The surface covered by this binder was made mostly of loops, with exposed leucines, a tryptophan and aspartates beside a short stretch of helix. It belonged to an archaeal anaerobic ribonucleoside-triphosphate reductase activating protein.

The target's sequence was: MKLKIKGFLDLSLTDWDGKTTCVVFTPGCPFRCPYCYNRDLVLEPWKLEDIPLERILAFLRENGWGLDGVVITGGEPTIWPGLPELCSALKEEGLLVKLDTNGTNPDMLEGLLSSGLVDYVAMDIKAPLVPEKYSLACGVDAGPFLAEVERSIDILLGGPVDYEFRTTVVPTIHGPGDVRAICTRIRGCERYVIQAFKPLGPTIDPRFTDMRTFTGEELRAFMKEAEEVLGPGRVLLRA

We began from this helical, 76-residue minibinder: SRQRQVDYVLNYLAPKVHEQLMAMKAADPGFTLEDAEDRFVEIMERNARRHPAFAEINAEQSAREIFEELYAESQQ

Co-folded model of the target and the binder:
Amino acid sequence: MKLKIKGFLDLSLTDWDGKTTCVVFTPGCPFRCPYCYNRDLVLEPWKLEDIPLERILAFLRENGWGLDGVVITGGEPTIWPGLPELCSALKEEGLLVKLDTNGTNPDMLEGLLSSGLVDYVAMDIKAPLVPEKYSLACGVDAGPFLAEVERSIDILLGGPVDYEFRTTVVPTIHGPGDVRAICTRIRGCERYVIQAFKPLGPTIDPRFTDMRTFTGEELRAFMKEAEEVLGPGRVLLRA
Amino acid sequence: SRQRQVDYVLNYLAPKVHEQLMAMKAADPGFTLEDAEDRFVEIMERNARRHPAFAEINAEQSAREIFEELYAESQQ
């Protein structure tokens, strides 16, 4: 199967700053982040209805004139060899394309960027890029993926496409110094986003379903770490 | 048809944008009702420059009036 789509949201104001979008969700991910809300997309995608691409394209032909773009997210879209064809079909409808990715497939990322198929990338950096911390945030042994994540970082830092790096900060996973370490690796980036974990539904690890969120003061401390490394104009809090 | 597009905007798209702006306001103390209204107006007016259905709607009723009606309905 070249690509499966298992979710579709026909309007979002919060998945791409300043834009009205729809959102397409692909199943499957190499990670099992304990706080991930996309539990069924990752663990039990067979329980979700397949959404044929033609149904989405028909919707966009009829209703997409009111949208700026499409966000492709879910599990990890870059695991699907049909991702370039999806992006191409969306571009043919006149829509901007934003890709959410964990950076584990730098070859796919580089190909999409060089082909002009993606207009914006949001790349998750789950934790400081050391095996123990990355594995805790990812819920798997992430050590084997770090070289790929590092290469994806370098592609975006050097690339011609608008992007952001982002980290969801989660109690029990992230603490003092972690954002500073992340920001040191991405020094010079255009934009770094700190997202506050919120319990929005069932998570992959049920211990996180009702996990507290960081307080405003704790979030401000993470922001300060990032701003000290990157400068105050490059860091955004998404709470 | 143009009427179908107008109906889609008034009966579906605008109410859904309003709902999402109200959710953003509820989640962020710094995002005010005025911010939500301004964002709604910006979205509607931006699209009026792109698409005749939005332009037709704005000719009949301003985006700010549409927001205020949706807001009033949501408070019942």

Every structure and every change in binding here was predicted by computer, and none was measured at the bench. Each variant was made from the best design so far, which I'll call the template.

We started with binder leucine 13 to tyrosine. In the first helix, the leucine had rested against target Leu11. Predicted binding went up sharply, and this became the template. The tyrosine kept Leu11, reached target Gly66 and hydrogen-bonded to its backbone, while binder Val17 also met Leu11. A long ring tipped with a hydroxyl probably suited a site offering both a greasy side chain and exposed backbone.

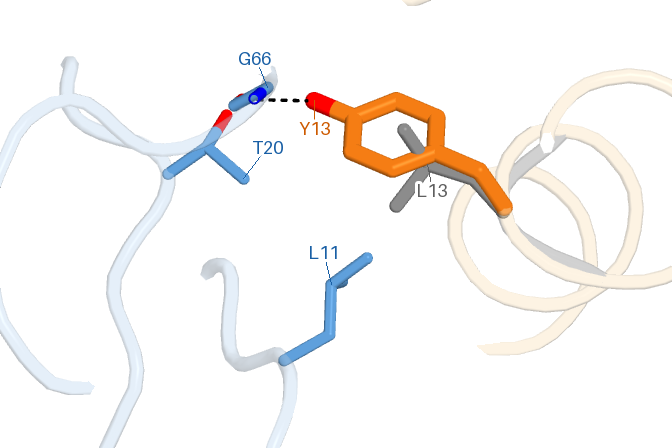
Leucine 13 to tyrosine beside target Leu11, Thr20 and Gly66, with the old side chain gray, the new one orange and target residues blue. These views use one predicted model apiece and draw its polar contacts as dashes; the description keeps to bonds found in a majority of the models.

Next came tyrosine 12 to leucine with arginine 46 to phenylalanine. The tyrosine had hydrogen-bonded to target Asp10, and the arginine, in the second helix, had formed a salt bridge with target Asp68. The computed call was strongly unfavorable. Both new residues only grazed those aspartates, so either lost polar interaction could have been responsible.

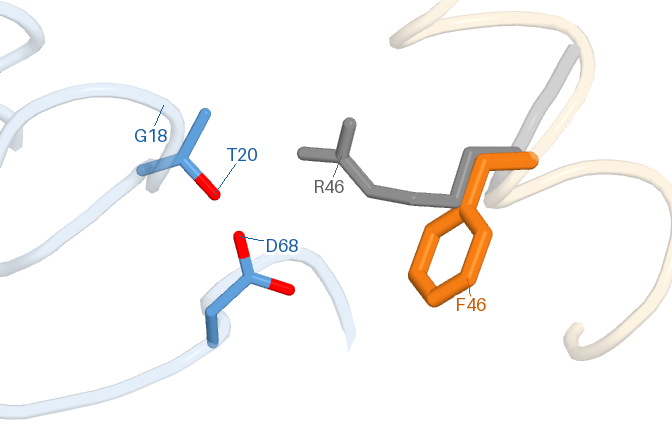
Arginine 46 to phenylalanine, with target Gly18, Thr20 and Asp68.

We then paired tyrosine 8 to valine with arginine 39 to methionine. The tyrosine had lain against target Asn63 and Trp65, the arginine against target Gly18. The prediction for this pair was favorable, and both replacements entered the template. Valine kept the same partners, while methionine had no lasting contact. Binder Tyr12 shifted its hydrogen bond to the backbone of Asp10 and gained target Leu11 and Phe59. A smaller neighbor may have let it settle, though neither replacement was tested alone.

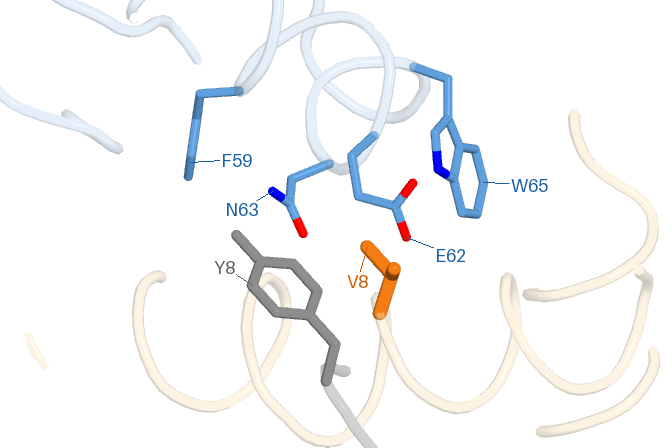
Tyrosine 8 to valine, with target Phe59, Glu62, Asn63 and Trp65.

Valine 9 to alanine came with alanine 53 to leucine, in the third helix. The valine had leaned on target Trp65, which the alanine only brushed. Applied to the template, these strongly disfavored predicted binding. No reliable complex emerged, leaving lost packing or crowding around the tryptophan as conjectures.

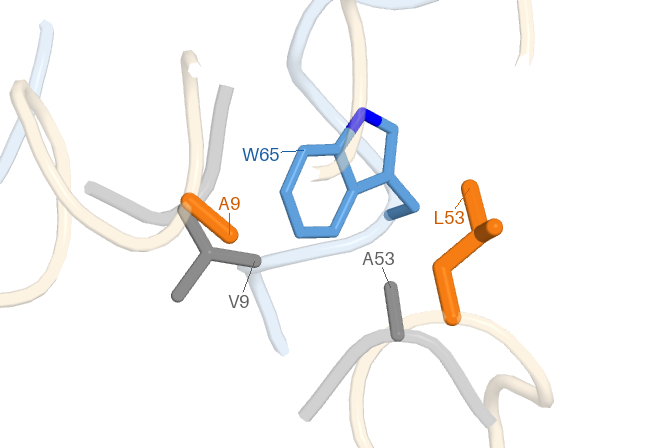
Valine 9 to alanine and alanine 53 to leucine around target Trp65.

Another variant combined glutamine 5 to arginine with isoleucine 43 to tyrosine. The glutamine had touched target Trp65, and the isoleucine target Leu13 and Thr20. With these in place, the modelled binder fell far short of the template. Both positions kept their partners, but binder Val8 lost Asn63 and Tyr12 lost its packing against Asp10. The added bulk may have nudged the binder out of position.

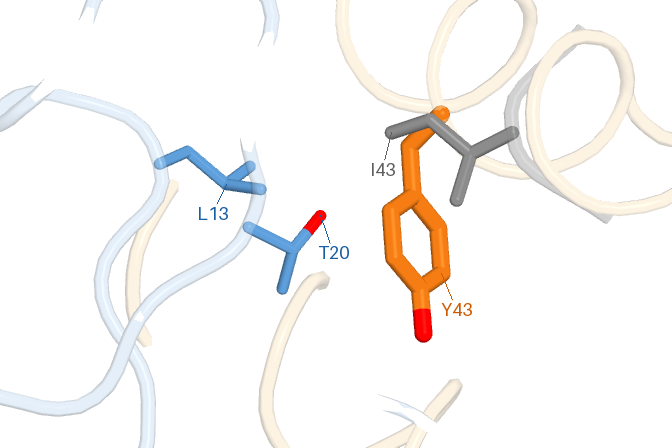
Isoleucine 43 to tyrosine, with target Leu13 and Thr20.

We tried valine 8 to phenylalanine alone, where the valine had contacted target Asn63 and Trp65. The verdict was a large predicted loss. The ring touched the same residues, but binder Tyr12 gave up Leu11, Phe59 and its backbone hydrogen bond. That resembled the earlier arrangement with tyrosine at 8, suggesting that an aromatic ring here hindered Tyr12.

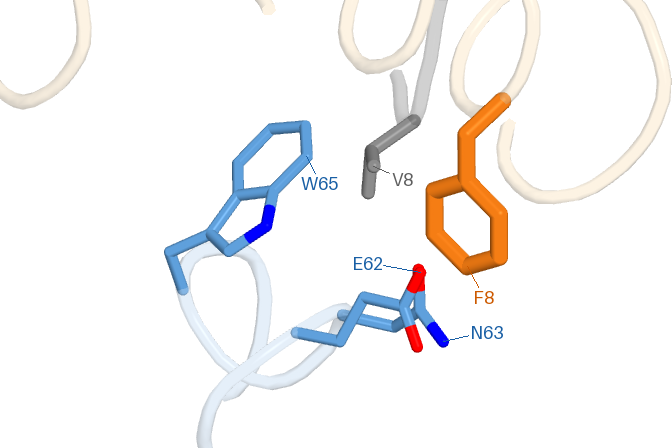
Valine 8 to phenylalanine, with target Glu62, Asn63 and Trp65.

Then came tyrosine 13 to glutamine with arginine 50 to lysine. In this template the tyrosine touched target Leu11, Thr20, Gly66 and Leu67, hydrogen-bonding to Thr20 and the Gly66 backbone, and the arginine paired with target Asp68. Expected binding went down steeply. Lysine preserved the salt bridge, whereas glutamine made only a hydrogen bond to the target's Asn63 backbone. The missing ring was the likelier cause, although it was not isolated.

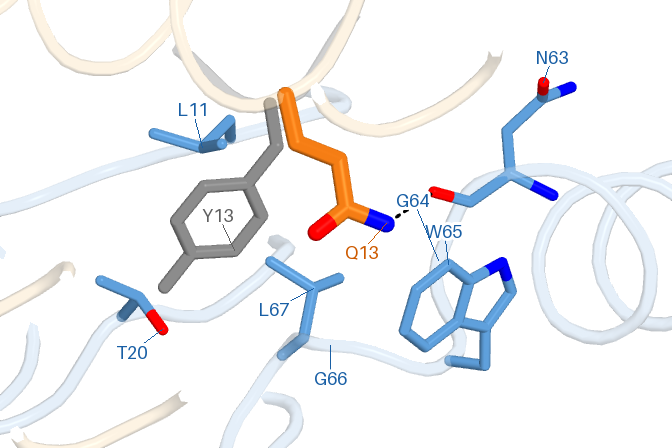
Tyrosine 13 to glutamine, with target Leu11, Thr20 and Asn63 through Leu67.

Aspartate 7 to asparagine accompanied tyrosine 12 to histidine. The aspartate had no consistent partner, while the tyrosine touched target Asp10, Leu11, Phe59 and Asn63. On evaluation, the predicted effect was heavily unfavorable. Neither new residue held a contact, and binder Tyr13 lost target Thr20. I suspected the histidine, since only its position had engaged the target.

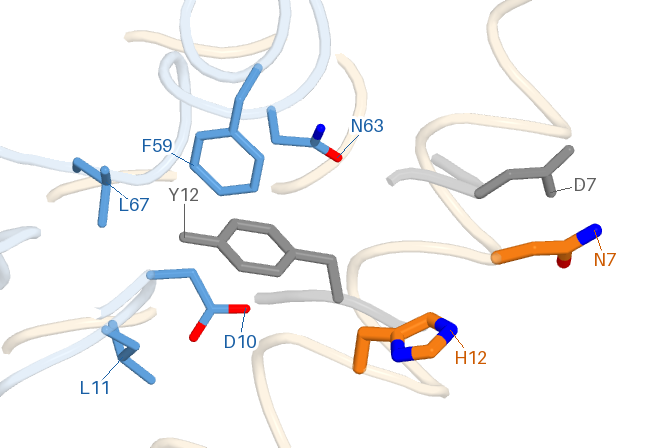
Tyrosine 12 to histidine and aspartate 7 to asparagine, with target Asp10, Leu11, Phe59, Asn63 and Leu67.

We changed asparagine 47 to arginine, at a second-helix position that had only skimmed target Gly66. For this replacement, the forecast was very unfavorable. Yet the arginine lay against Gly66, hydrogen-bonded to the Trp65 backbone and formed a salt bridge with Asp68. Meanwhile binder Tyr12 lost Leu11 and its backbone hydrogen bond, so the new contacts perhaps came at the expense of the first helix's fit.

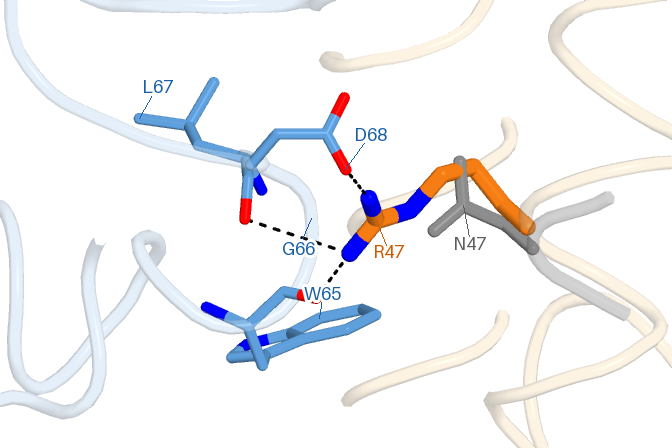
Asparagine 47 to arginine, with target Trp65, Gly66, Leu67 and Asp68.

Tyrosine 13 to asparagine was joined by valine 17 to phenylalanine. Both original residues had touched target Leu11, the tyrosine also reaching Thr20, Gly66 and Leu67. On the template, this combination greatly disfavored computed binding. The binder could not be placed with confidence, so no contacts were available to explain why.

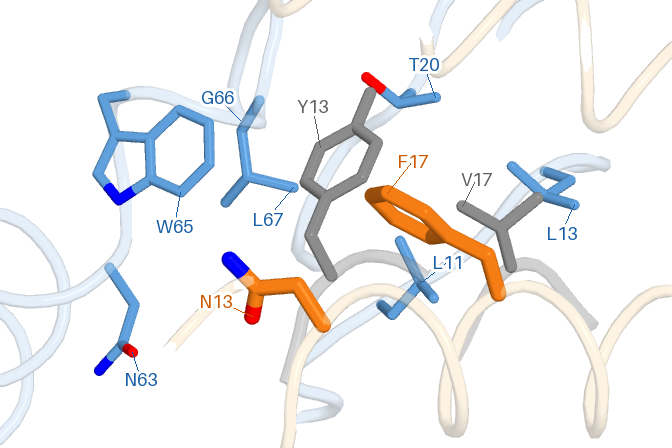
Tyrosine 13 to asparagine and valine 17 to phenylalanine, with target residues including Leu11, Leu13, Thr20 and Gly66.

We also paired tyrosine 12 to asparagine with valine 17 to threonine, two positions that had shared target Leu11. This variant was predicted to underperform the template badly. Asparagine made just a hydrogen bond to target Asn63, and threonine scarcely reached target Leu11 and Leu13. Both replacements removed hydrophobic surface, which plausibly left Leu11 poorly covered.

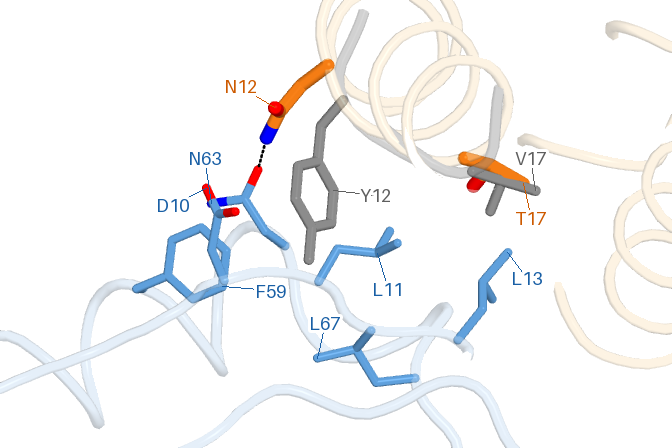
Tyrosine 12 to asparagine and valine 17 to threonine, with target Asp10, Leu11, Leu13, Phe59, Asn63 and Leu67.

Tyrosine 12 to histidine was then tried alone, replacing the ring that spanned target Asp10, Leu11, Phe59 and Asn63. The modelled verdict was a heavy loss. Histidine hydrogen-bonded to Asp10 and touched Phe59, but missed Leu11 and Asn63. The smaller ring apparently could not fill the site, and it did harm without any change at position 7.

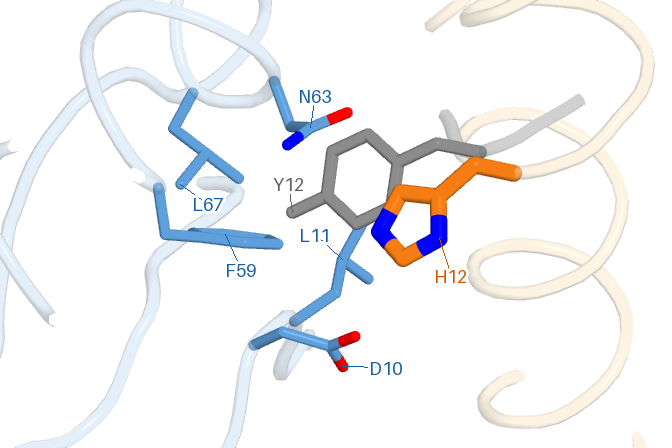
Tyrosine 12 to histidine, with target Asp10, Leu11, Phe59, Asn63 and Leu67.

With asparagine 47 to phenylalanine, we returned to the residue that had sat lightly by target Gly66. Predicted binding dropped a long way. The ring pressed on Trp65 and Gly66, but binder Val8 lost Trp65, and Tyr12 again lost Leu11 and its backbone hydrogen bond. Arginine had disturbed Tyr12 similarly, which pointed to size as the problem.

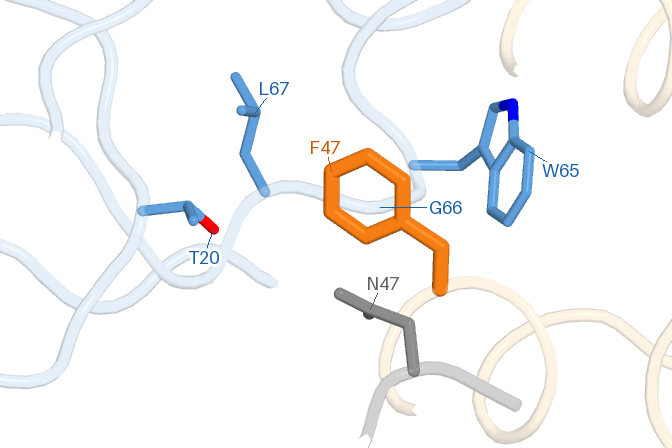
Asparagine 47 to phenylalanine, with target Thr20, Trp65, Gly66 and Leu67.

Tyrosine 12 to arginine put a positive charge where the ring had met target Asp10 and its neighbors. The computed call was decidedly unfavorable. Arginine formed a salt bridge with Asp10 and a hydrogen bond to Asn63, but lacked the packing on Leu11 and Phe59, and binder Tyr13 lost Leu11 too. Charge pairing seemingly could not substitute for the ring's fit.

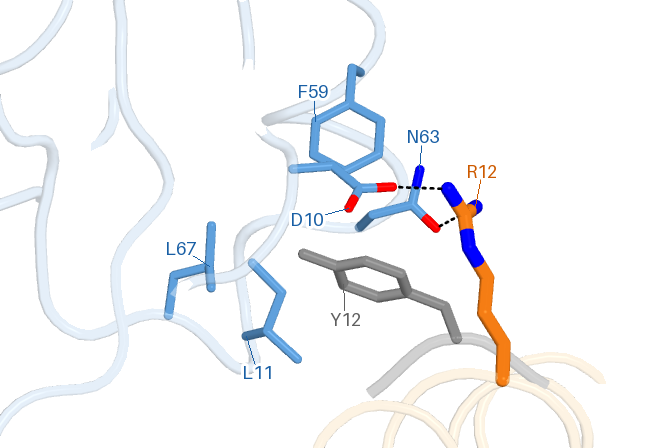
Tyrosine 12 to arginine, with target Asp10, Leu11, Phe59, Asn63 and Leu67.

Methionine 24 to aspartate altered a first-helix residue that had covered target Leu13 and Thr14. Against this target, the prediction was severely unfavorable. No dependable bound arrangement was found, though a short, charged side chain would be expected to suit an exposed leucine poorly.

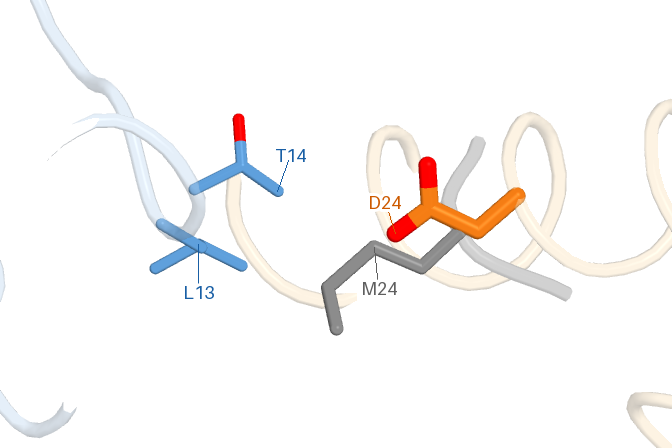
Methionine 24 to aspartate, with target Leu13 and Thr14.

The best design overall therefore carried leucine 13 to tyrosine, tyrosine 8 to valine and arginine 39 to methionine. Its interface was confidently modelled, and its predicted binding far exceeded that of the start.

Its sequence was: SRQRQVDVVLNYYAPKVHEQLMAMKAADPGFTLEDAEDMFVEIMERNARRHPAFAEINAEQSAREIFEELYAESQQ

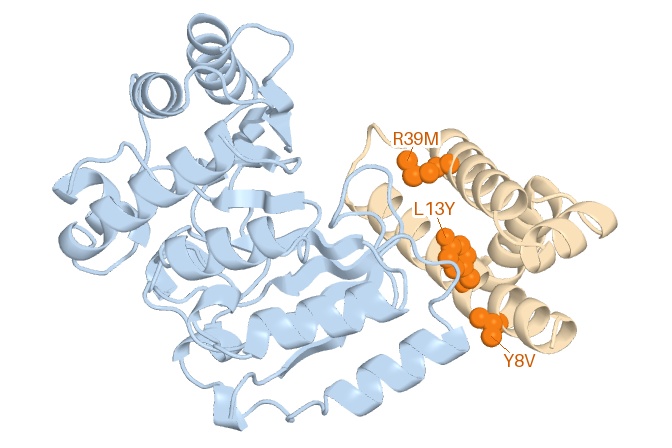
The final complex, with the target pale blue, the binder pale orange and side chains that differ from the start as orange spheres.

So what did this target want? The predictions favored tyrosines at binder positions 12 and 13, both packing on target Leu11 and hydrogen-bonding to loop backbone, with a compact valine at 8. They favored keeping hydrophobic cover from binder Val17, Leu21, Met24 and Ile43 over the target's Leu11-to-Thr14 loop, and keeping binder Gln5, Val9, His51 and Phe54 around target Trp65. Positive charges stayed at binder 16, facing target Asp10, and at 46 and 50, facing Asp68, although many of these supporting positions were never varied alone. What the predictions argued against was replacing either tyrosine, putting aspartate at 24, or adding bulk at 8 or 47, where even extra contacts did not make up for an unsettled Tyr12.